# Substitutions in a nanobody designed against a Rhodobacterales toxin

The target is a toxin from Rhodobacterales.

Target sequence: MPEIKFTNAARRDLKSIFTYSTRKWGQQQAKRYADQLFVHVEKIASDAVFSKNIPSTPRDLRQSSVGRHLIIFEQTDGQILIVRVLHEAMDITRHIGQSD

Starting nanobody, numbered sequentially along the chain: EVQLVESGGGLVQPGGSLRLSCAASGFPFVFLRIAWFRQAPGKEREFVAESRTSSSITYGASVVGRFTMSRDDSKNTVYLQMNSLRAEDTAVYYCAARDWLSDSPSYDYWGQGTLVTVSS

This is the structural model for those sequences.
């Protein structure tokens, strides 16, 4: 299984999602949702979930849906890099340019 | 700061069972990868098991099939069910944690350990 890494932007996205979810639905629901996101990240790394290329972006960026979010990632030799975790309603192209 | 407290160690006969617990605090539990390590006298610390998510658990070769790790996010706790214990399982068992999102492969947070003795 490839090594899983996160950009600084993806780390901030995940922490913001947890904070928002906790405020909106309480800590138990937020923990379950965060776990769902991490489980999905592992499934991306093991090629166990559907993903697709992101049109109009640099090559090698892919997306995969989980819950209300899109995980934006890049696959390289032996590594999956999580670039962003964006809400499904966001404009992907606009937000990818802000990656660290 | 992350704090880890192990419990459940003790004396047990060969073939017996014990259940260890590790309670975590001071950090959002869902972002922690938590592992069990053990160290017998005069030996290097040995990996036992790691929980990365609620459903992603890995084991060291010496314990596969005998030990089962589990994770309870609601109690901020991981467990190690140790079955079919052998004399060579005698060790201090440590709980260790790292930030899931960190680039570092190191476990930065360690408990004080709990002693497991397997003896007649």
């Amino acid at each position: 299984m490839p090594e899983i890494k996160f950009t600084n932007a993806a780390r901030r996205d995940l922490k913001s999602i947890f904070t928002y979810s906790t405020r909106k639905w309480g800590q138990q629901q937020a923990k379950r949702y965060a776990d769902q996101l991490f489980v999905h990240v592992e499934k991306i790394a093991s090629d166990a979930v559907f993903s697709k290329n992101i049109p109009s972006t640099p090559r090698d960026l892919r997306q995969s849906s989980v819950g209300r979010h899109l995980i934006i990632f890049e696959q390289t030799d032996g590594q999956i890099l999580i670039v962003r975790v964006l809400h499904e309603a966001m404009d992907i192209t606009r937000h990818i340019g802000q990656s660290d | 700061e992350v704090q880890l407290v192990e419990s459940g160690g003790g004396l047990v006969q060969p073939g017996g069972s014990l259940r260890l617990s590790c309670a975590a605090s001071g950090f959002p539990f869902v972002f922690l990868r938590i592992a069990w390590f053990r160290q017998a006298p005069g030996k290097e610390r040995e990996f036992v098991a790691e929980s990365r998510t609620s459903s992603s658990i890995t084991y060291g070769a010496s314990v596969v099939g005998r030990f089962t790790m589990s994770r309870d996010d609601s109690k901020n706790t991981v467990y190690l069910q140790m079955n079919s214990l052998r004399a060579e399982d005698t060790a201090v068992y440590y709980c260790a944690a790292r930030d899931w999102l960190s680039d570092s492969p190191s476990y930065d947070y360690w408990g004080q350990g709990t002693l497991v003795t397997v003896s007649s």

All structures and binding changes here come from a computational model that judges predicted interfaces, and none is measured.

## Phe31Tyr

Problem: How does the Phe31Tyr mutant bind compared with the reference, the best design so far (here, the starting nanobody)?

Solution: It is predicted to bind far more weakly. Phe31, in CDR1, packs against Lys15, Phe18 and Phe38 on the target's helices. Tyrosine adds only a hydroxyl, yet the mutant has no reliable modelled pose. That polar tip may be hard to accommodate in a largely nonpolar site.

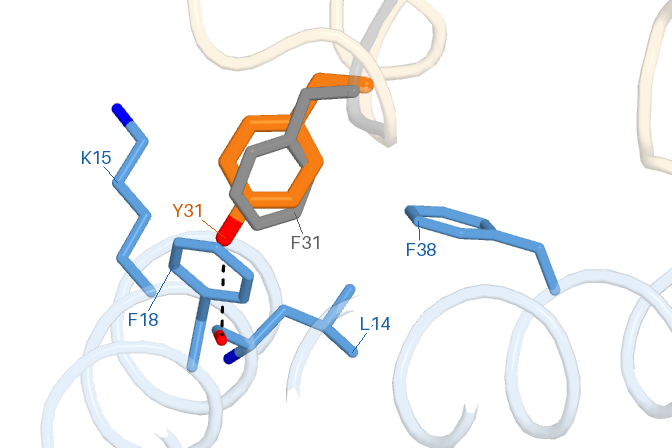
Phe31Tyr, with the old side chain in gray, the new one in orange, and target Leu14, Lys15, Phe18 and Phe38 in blue. Only one of the repeated predictions is pictured each time, with dashes for its possible hydrogen bonds; the text counts only contacts that most of the models share.

## Leu101Arg

Problem: Is the Leu101Arg mutant a poorer binder than the reference?

Solution: Yes, a much poorer one in the prediction. Leu101, in CDR3, lies against target Phe6, Arg11, Lys15 and Phe38, and makes a backbone hydrogen bond to Arg11. The model cannot place the mutant with confidence. Arginine would bring a positive charge beside two others, probably spoiling the hydrophobic fit as well.

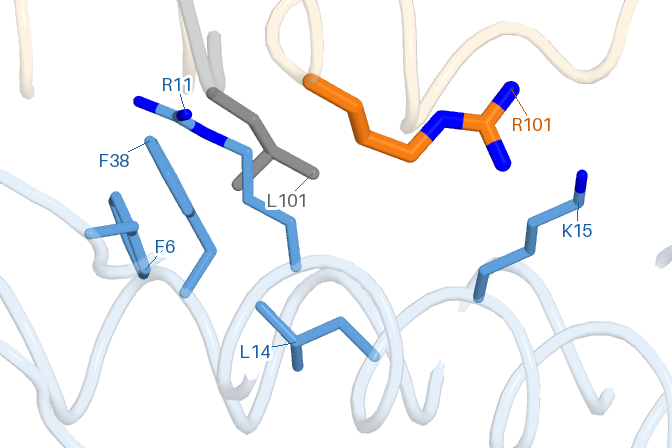
Leu101Arg beside target Phe6, Arg11, Leu14, Lys15 and Phe38.

## Ser55Ala

Problem: Is the effect of Ser55Ala on affinity positive, negative or null?

Solution: Essentially null, as computed. Ser55, in CDR2, only grazes target Val39, and alanine does likewise. The serine hydroxyl has no bonding partner on the target, so removing it apparently costs little.

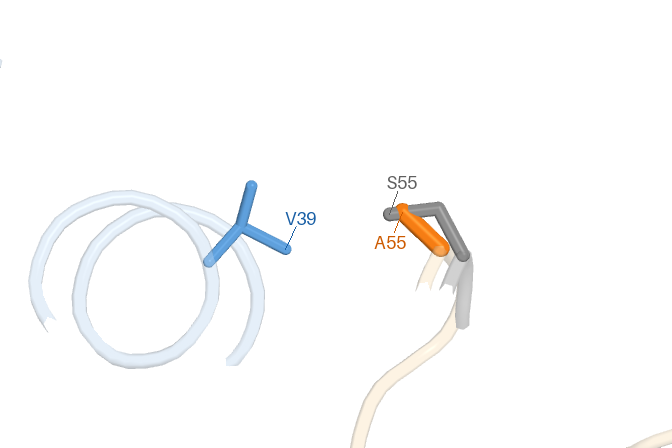
Ser55Ala near target Val39.

## Phe31Leu

Problem: Does Phe31Leu compromise recognition of the target?

Solution: Yes, predicted recognition is severely compromised. The CDR1 ring that meets target Lys15, Phe18 and Phe38 becomes a smaller, branched group, and no trustworthy pose emerges. Leucine is still hydrophobic, which suggests that the site also depends on phenylalanine's size and flat shape.

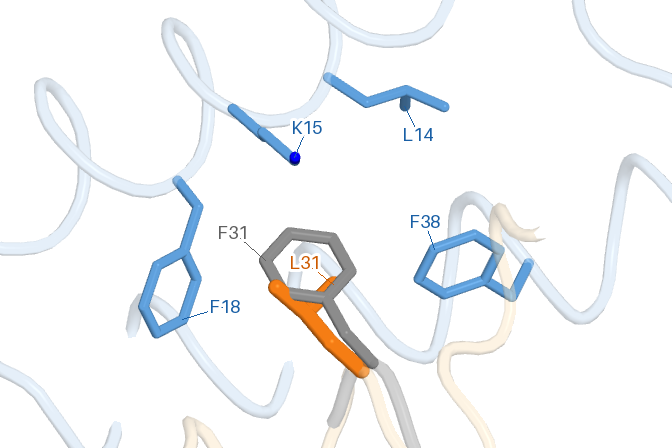
Phe31Leu among target Leu14, Lys15, Phe18 and Phe38.

## Thr53Val

Problem: Does Thr53Val leave binding increased, decreased or unchanged?

Solution: Decreased, according to the model. Thr53, in CDR2, rests on target Phe38 and Val39 and hydrogen bonds to Glu42. Valine has nearly the same shape, with a methyl replacing the hydroxyl. A polar group may be preferable beside that carboxylate, but the mutant's pose is too uncertain to show the cause.

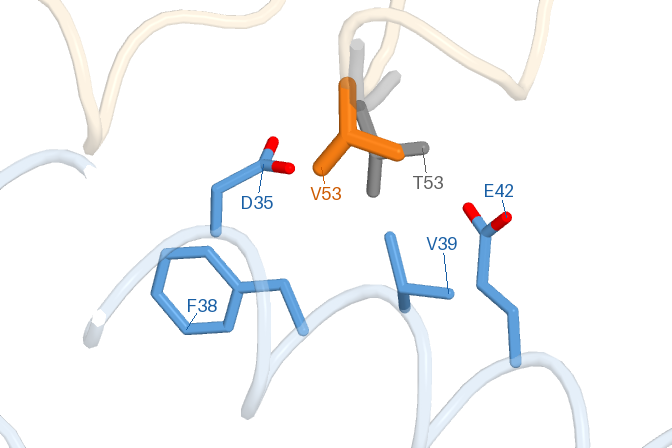
Thr53Val with target Asp35, Phe38, Val39 and Glu42.

## Ser56Val

Problem: How does the Ser56Val mutant bind relative to the reference?

Solution: It is expected to bind about as well. Ser56, in CDR2, hydrogen bonds to target Glu42, whereas valine makes no lasting contact. The nanobody's Thr53 also loses its bond to Glu42. Both bonds seem dispensable, so that lost contact alone is unlikely to explain Thr53Val.

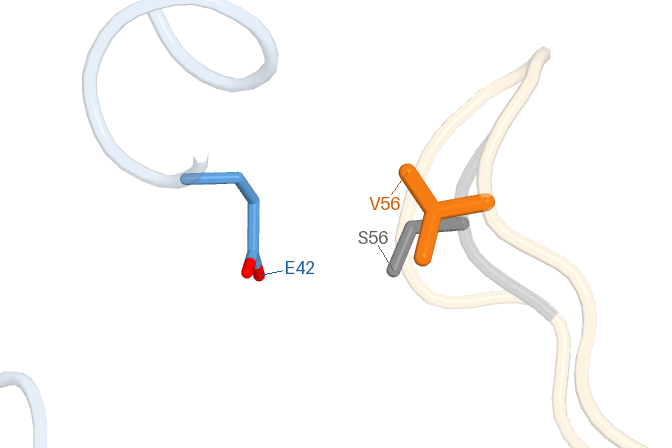
Ser56Val next to target Glu42.

## Trp100Leu

Problem: Does Trp100Leu make the nanobody a poorer binder?

Solution: No, the model finds it roughly equivalent. Trp100, in CDR3, spans target strand residues Ile4 and Phe6 and helix residues Phe38 and Glu42. Leucine keeps only Phe38, while the neighboring Leu101 gains packing against target Leu14. That gain may offset the loss, or the big ring's wider reach may simply contribute little.

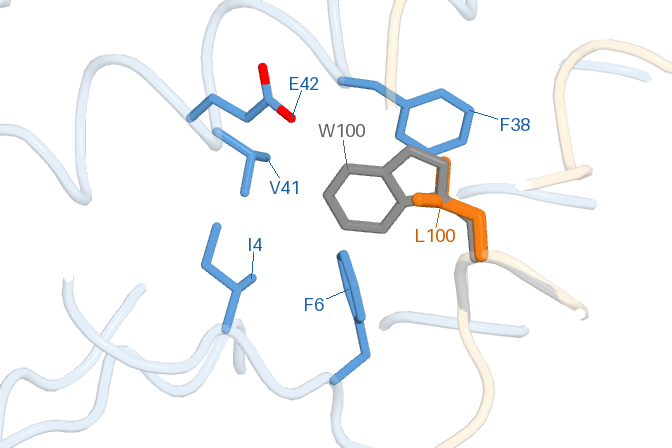
Trp100Leu with target Ile4, Phe6, Phe38, Val41 and Glu42.

## Ser54Asp

Problem: Is Ser54Asp positive, negative or null for affinity?

Solution: Strongly negative, by prediction. Ser54, in CDR2, hydrogen bonds to target Asp35 through both backbone and side chain. The mutant yields no dependable complex. Aspartate replaces a hydrogen bond donor with a negative charge facing another, so repulsion is a likely cause.

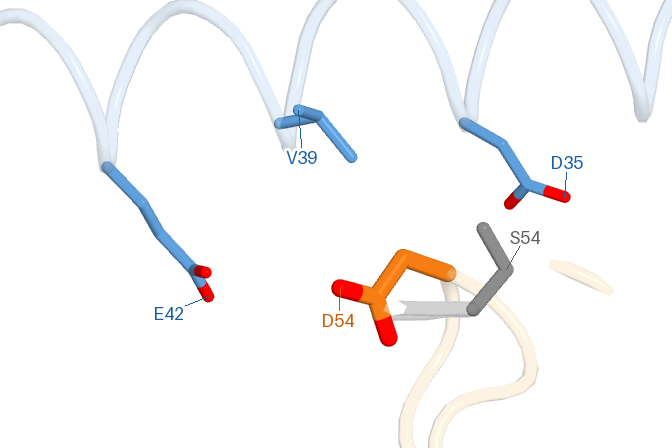
Ser54Asp near target Asp35, Val39 and Glu42.

## Pro28Ile

Problem: Is recognition of the target compromised by Pro28Ile?

Solution: No, modelled recognition improves, and this mutant becomes the reference. Both proline and isoleucine at this CDR1 position pack against target Phe18. Elsewhere, the nanobody's Val30 loses contact with target Phe38, and its Thr53 loses the bond to Glu42. The contacts do not explain the gain, though a branched hydrophobic side chain may fit the ring better.

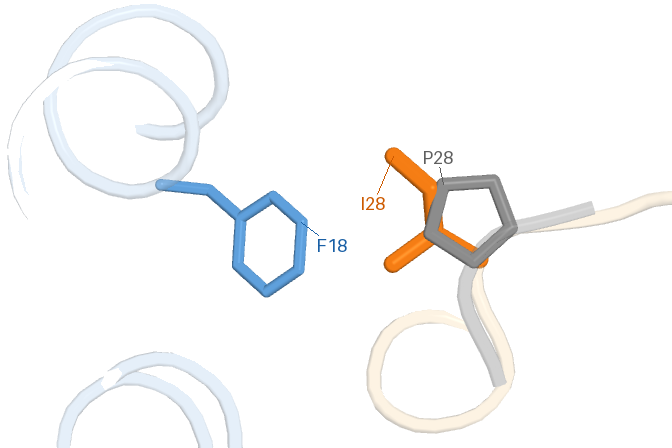
Pro28Ile against target Phe18.

## Phe31Met

Problem: With Phe31Met, is binding increased, decreased or unchanged?

Solution: Predicted binding is greatly decreased from the new reference. Methionine touches the same target residues as phenylalanine: Lys15, Phe18 and Phe38. Having the same neighbors does not guarantee the same fit, and a flexible chain probably fills this space less well than a rigid ring.

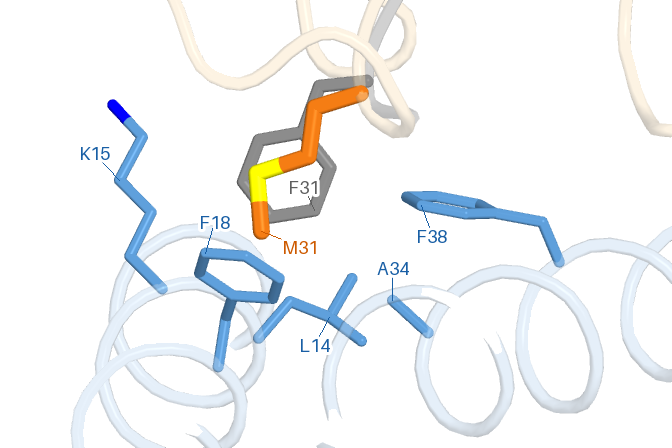
Phe31Met among target Leu14, Lys15, Phe18, Ala34 and Phe38.

## Val30Ile

Problem: How does the Val30Ile mutant compare with the reference in binding?

Solution: It is computed to bind more weakly. Val30, in CDR1, sits against target Phe18, Ala34 and Asp35, and isoleucine keeps those partners. The extra carbon finds no new one and may crowd a space that valine already fills.

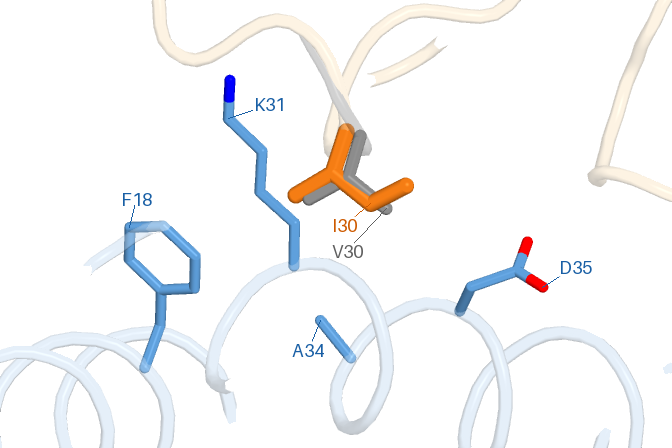
Val30Ile with target Phe18, Lys31, Ala34 and Asp35.

## Leu101Tyr

Problem: Is the Leu101Tyr mutant a poorer binder of the toxin?

Solution: Yes, it is predicted to be far poorer. In the current reference, Leu101 packs against target Phe6, Arg11 and Phe38. Tyrosine keeps the first two and the backbone bond to Arg11, but trades Phe38 for Lys15. Together with the arginine result, this suggests that the site prefers a compact nonpolar group to a long one with a polar end.

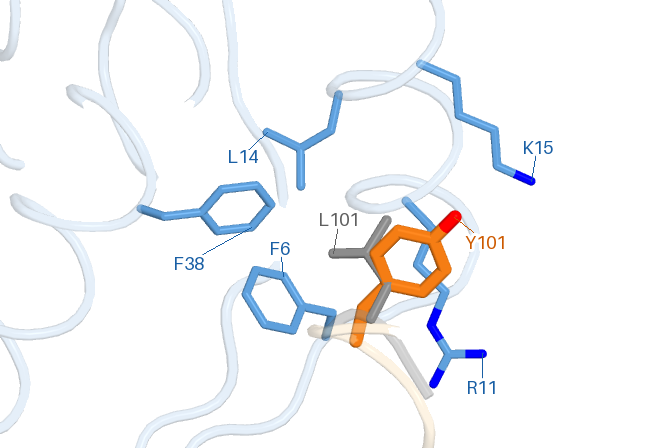
Leu101Tyr beside target Phe6, Arg11, Leu14, Lys15 and Phe38.

## Arg52Tyr

Problem: Does Arg52Tyr have a positive, negative or null effect on affinity?

Solution: The modelled effect is strongly negative. Arg52, in CDR2, lies against target Glu42 and forms a salt bridge with it. Neutral tyrosine only brushes that glutamate. The nanobody's Thr53 regains its hydrogen bond to Glu42, but this appears to be a poor substitute for the charge pair.

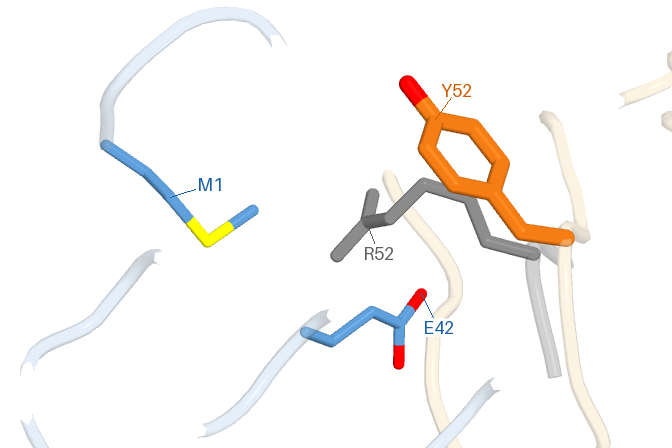
Arg52Tyr near target Met1 and Glu42.

## Ile28Met

Problem: Does Ile28Met compromise recognition?

Solution: Yes, recognition suffers in the model. Isoleucine rests on target Phe18, whereas methionine contacts Lys15 instead. Also in CDR1, Phe31 gains target Leu14 and Val30 loses target Asp35. Proline and isoleucine both meet Phe18, so leaving that ring plausibly accounts for the decline.

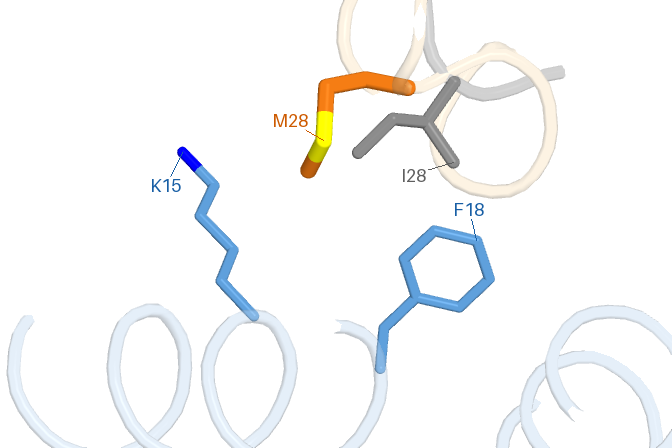
Ile28Met with target Lys15 and Phe18.

## Ser55Thr

Problem: Is binding increased, decreased or unchanged by Ser55Thr?

Solution: Increased, as predicted, and the mutant becomes the reference, carrying Pro28Ile with it. Threonine, like serine and alanine, makes only glancing contact with target Val39, so the contacts offer no explanation. Its branched side chain, which both others lack, might steady CDR2.

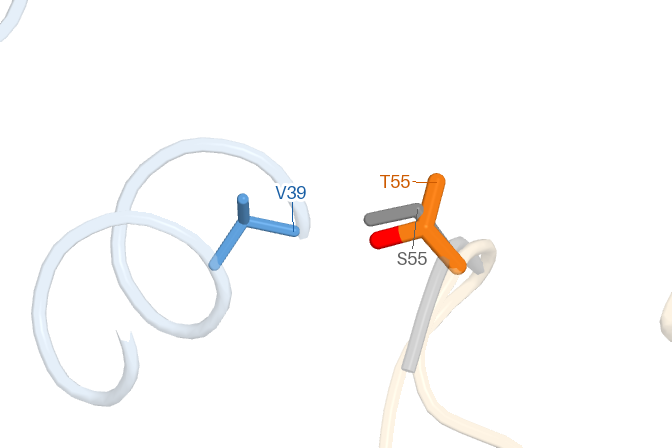
Ser55Thr near target Val39.

## Phe31Tyr with Ile28 and Thr55 in place

Problem: How does Phe31Tyr bind compared with the reference that now carries Pro28Ile + Ser55Thr?

Solution: It is again predicted to bind far more weakly. Here Phe31 packs against target Lys15 and Phe38. Tyrosine keeps Phe38, loses Lys15 and hydrogen bonds to the backbone of target Leu14. Meanwhile, the nanobody's Val30 loses target Phe18 and its Thr53 regains the bond to Glu42. The hydroxyl finds a partner, but seemingly at the expense of CDR1 packing.

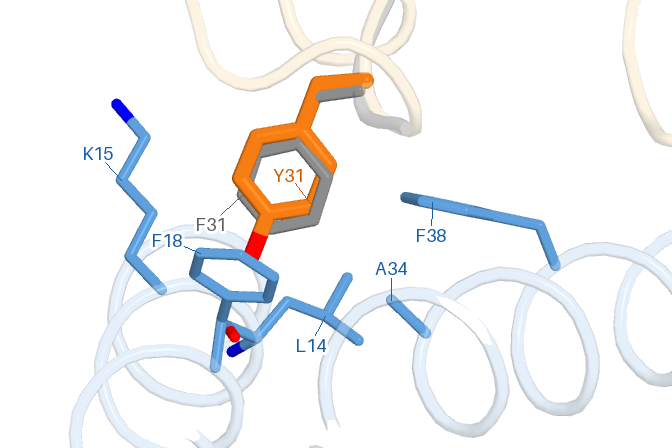
Phe31Tyr among target Leu14, Lys15, Phe18, Ala34 and Phe38.

## Arg33Lys

Problem: Is the Arg33Lys mutant a poorer binder than the reference?

Solution: No, it is a better predicted binder and becomes the reference. Neither arginine nor lysine at this CDR1 position makes a persistent contact with the target, and both are positively charged. The benefit is presumably indirect, perhaps because the slimmer lysine lets nearby loops settle, but the contacts do not show this.

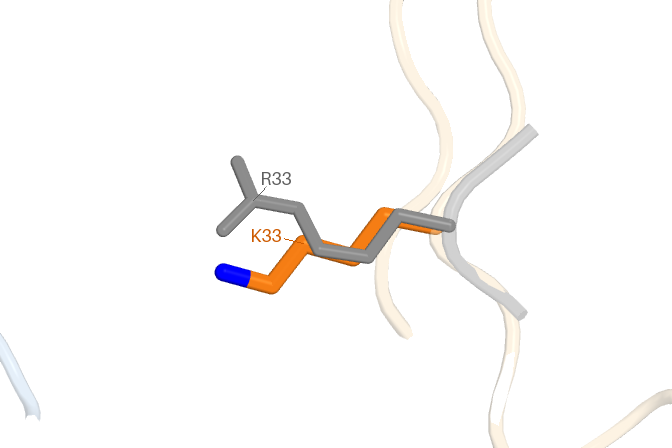
Arg33Lys, with no target residue close enough to be drawn.

## Arg52Gly

Problem: Is the effect of Arg52Gly on affinity positive, negative or null?

Solution: Sharply negative, as computed. Glycine removes the salt bridge to target Glu42 and makes no stable contact of its own. The nanobody's Thr53 bonds to Glu42 and its Trp100 gains target Val41, without making up the difference. Glycine may also loosen CDR2, but tyrosine fares badly too, which points to the lost charge pair.

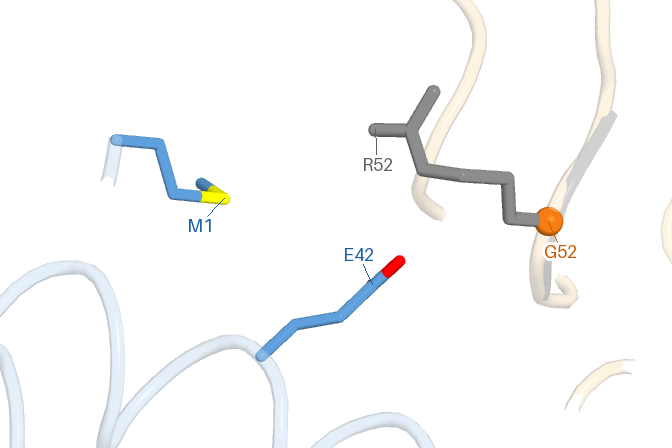
Arg52Gly near target Met1 and Glu42.

## The resulting design

The best design overall carries Pro28Ile + Arg33Lys + Ser55Thr. It is predicted to bind far better than the starting nanobody, and its interface is modelled with confidence.

Final sequence: EVQLVESGGGLVQPGGSLRLSCAASGFIFVFLKIAWFRQAPGKEREFVAESRTSTSITYGASVVGRFTMSRDDSKNTVYLQMNSLRAEDTAVYYCAARDWLSDSPSYDYWGQGTLVTVSS

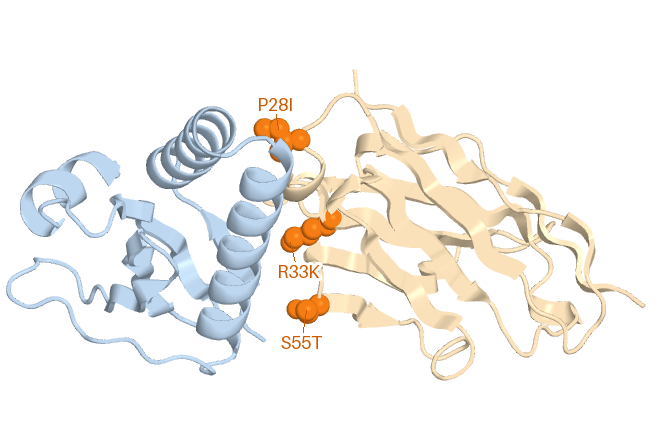
The whole final complex, with the target in pale blue, the nanobody in pale orange and the side chains that differ from the start as orange spheres.

## What this target wants from a binder

The predictions favor closely fitted hydrophobic side chains against the target's helices. Nanobody Phe31, which ends up against target Leu14, Lys15 and Phe38, does far better than tyrosine, leucine or methionine. Leu101 suits the patch formed by target Phe6, Arg11 and Phe38. Beside target Phe18, isoleucine is preferred to proline or methionine at nanobody position 28, and valine to isoleucine at 30.

In CDR2, they favor Arg52 paired with target Glu42, a small hydrogen bond donor at 54 facing target Asp35, and threonine over valine at 53. Positions 56 and 100 are more forgiving, each accepting an aliphatic replacement. Thr55 and Lys33 help with little or no direct contact, for reasons that remain unclear.

The final model also has nanobody Asp103 forming a salt bridge with target Arg11 and a backbone hydrogen bond with Lys5. Framework residues Asp73 and Asn76 bond to target Lys31, with Asp73 also close to the like-charged target Asp35. These three positions go unvaried, so their importance is untested.

The predictions argue against replacing Phe31 or Arg52, placing an acid at 54, or putting a long polar or positively charged side chain at 101.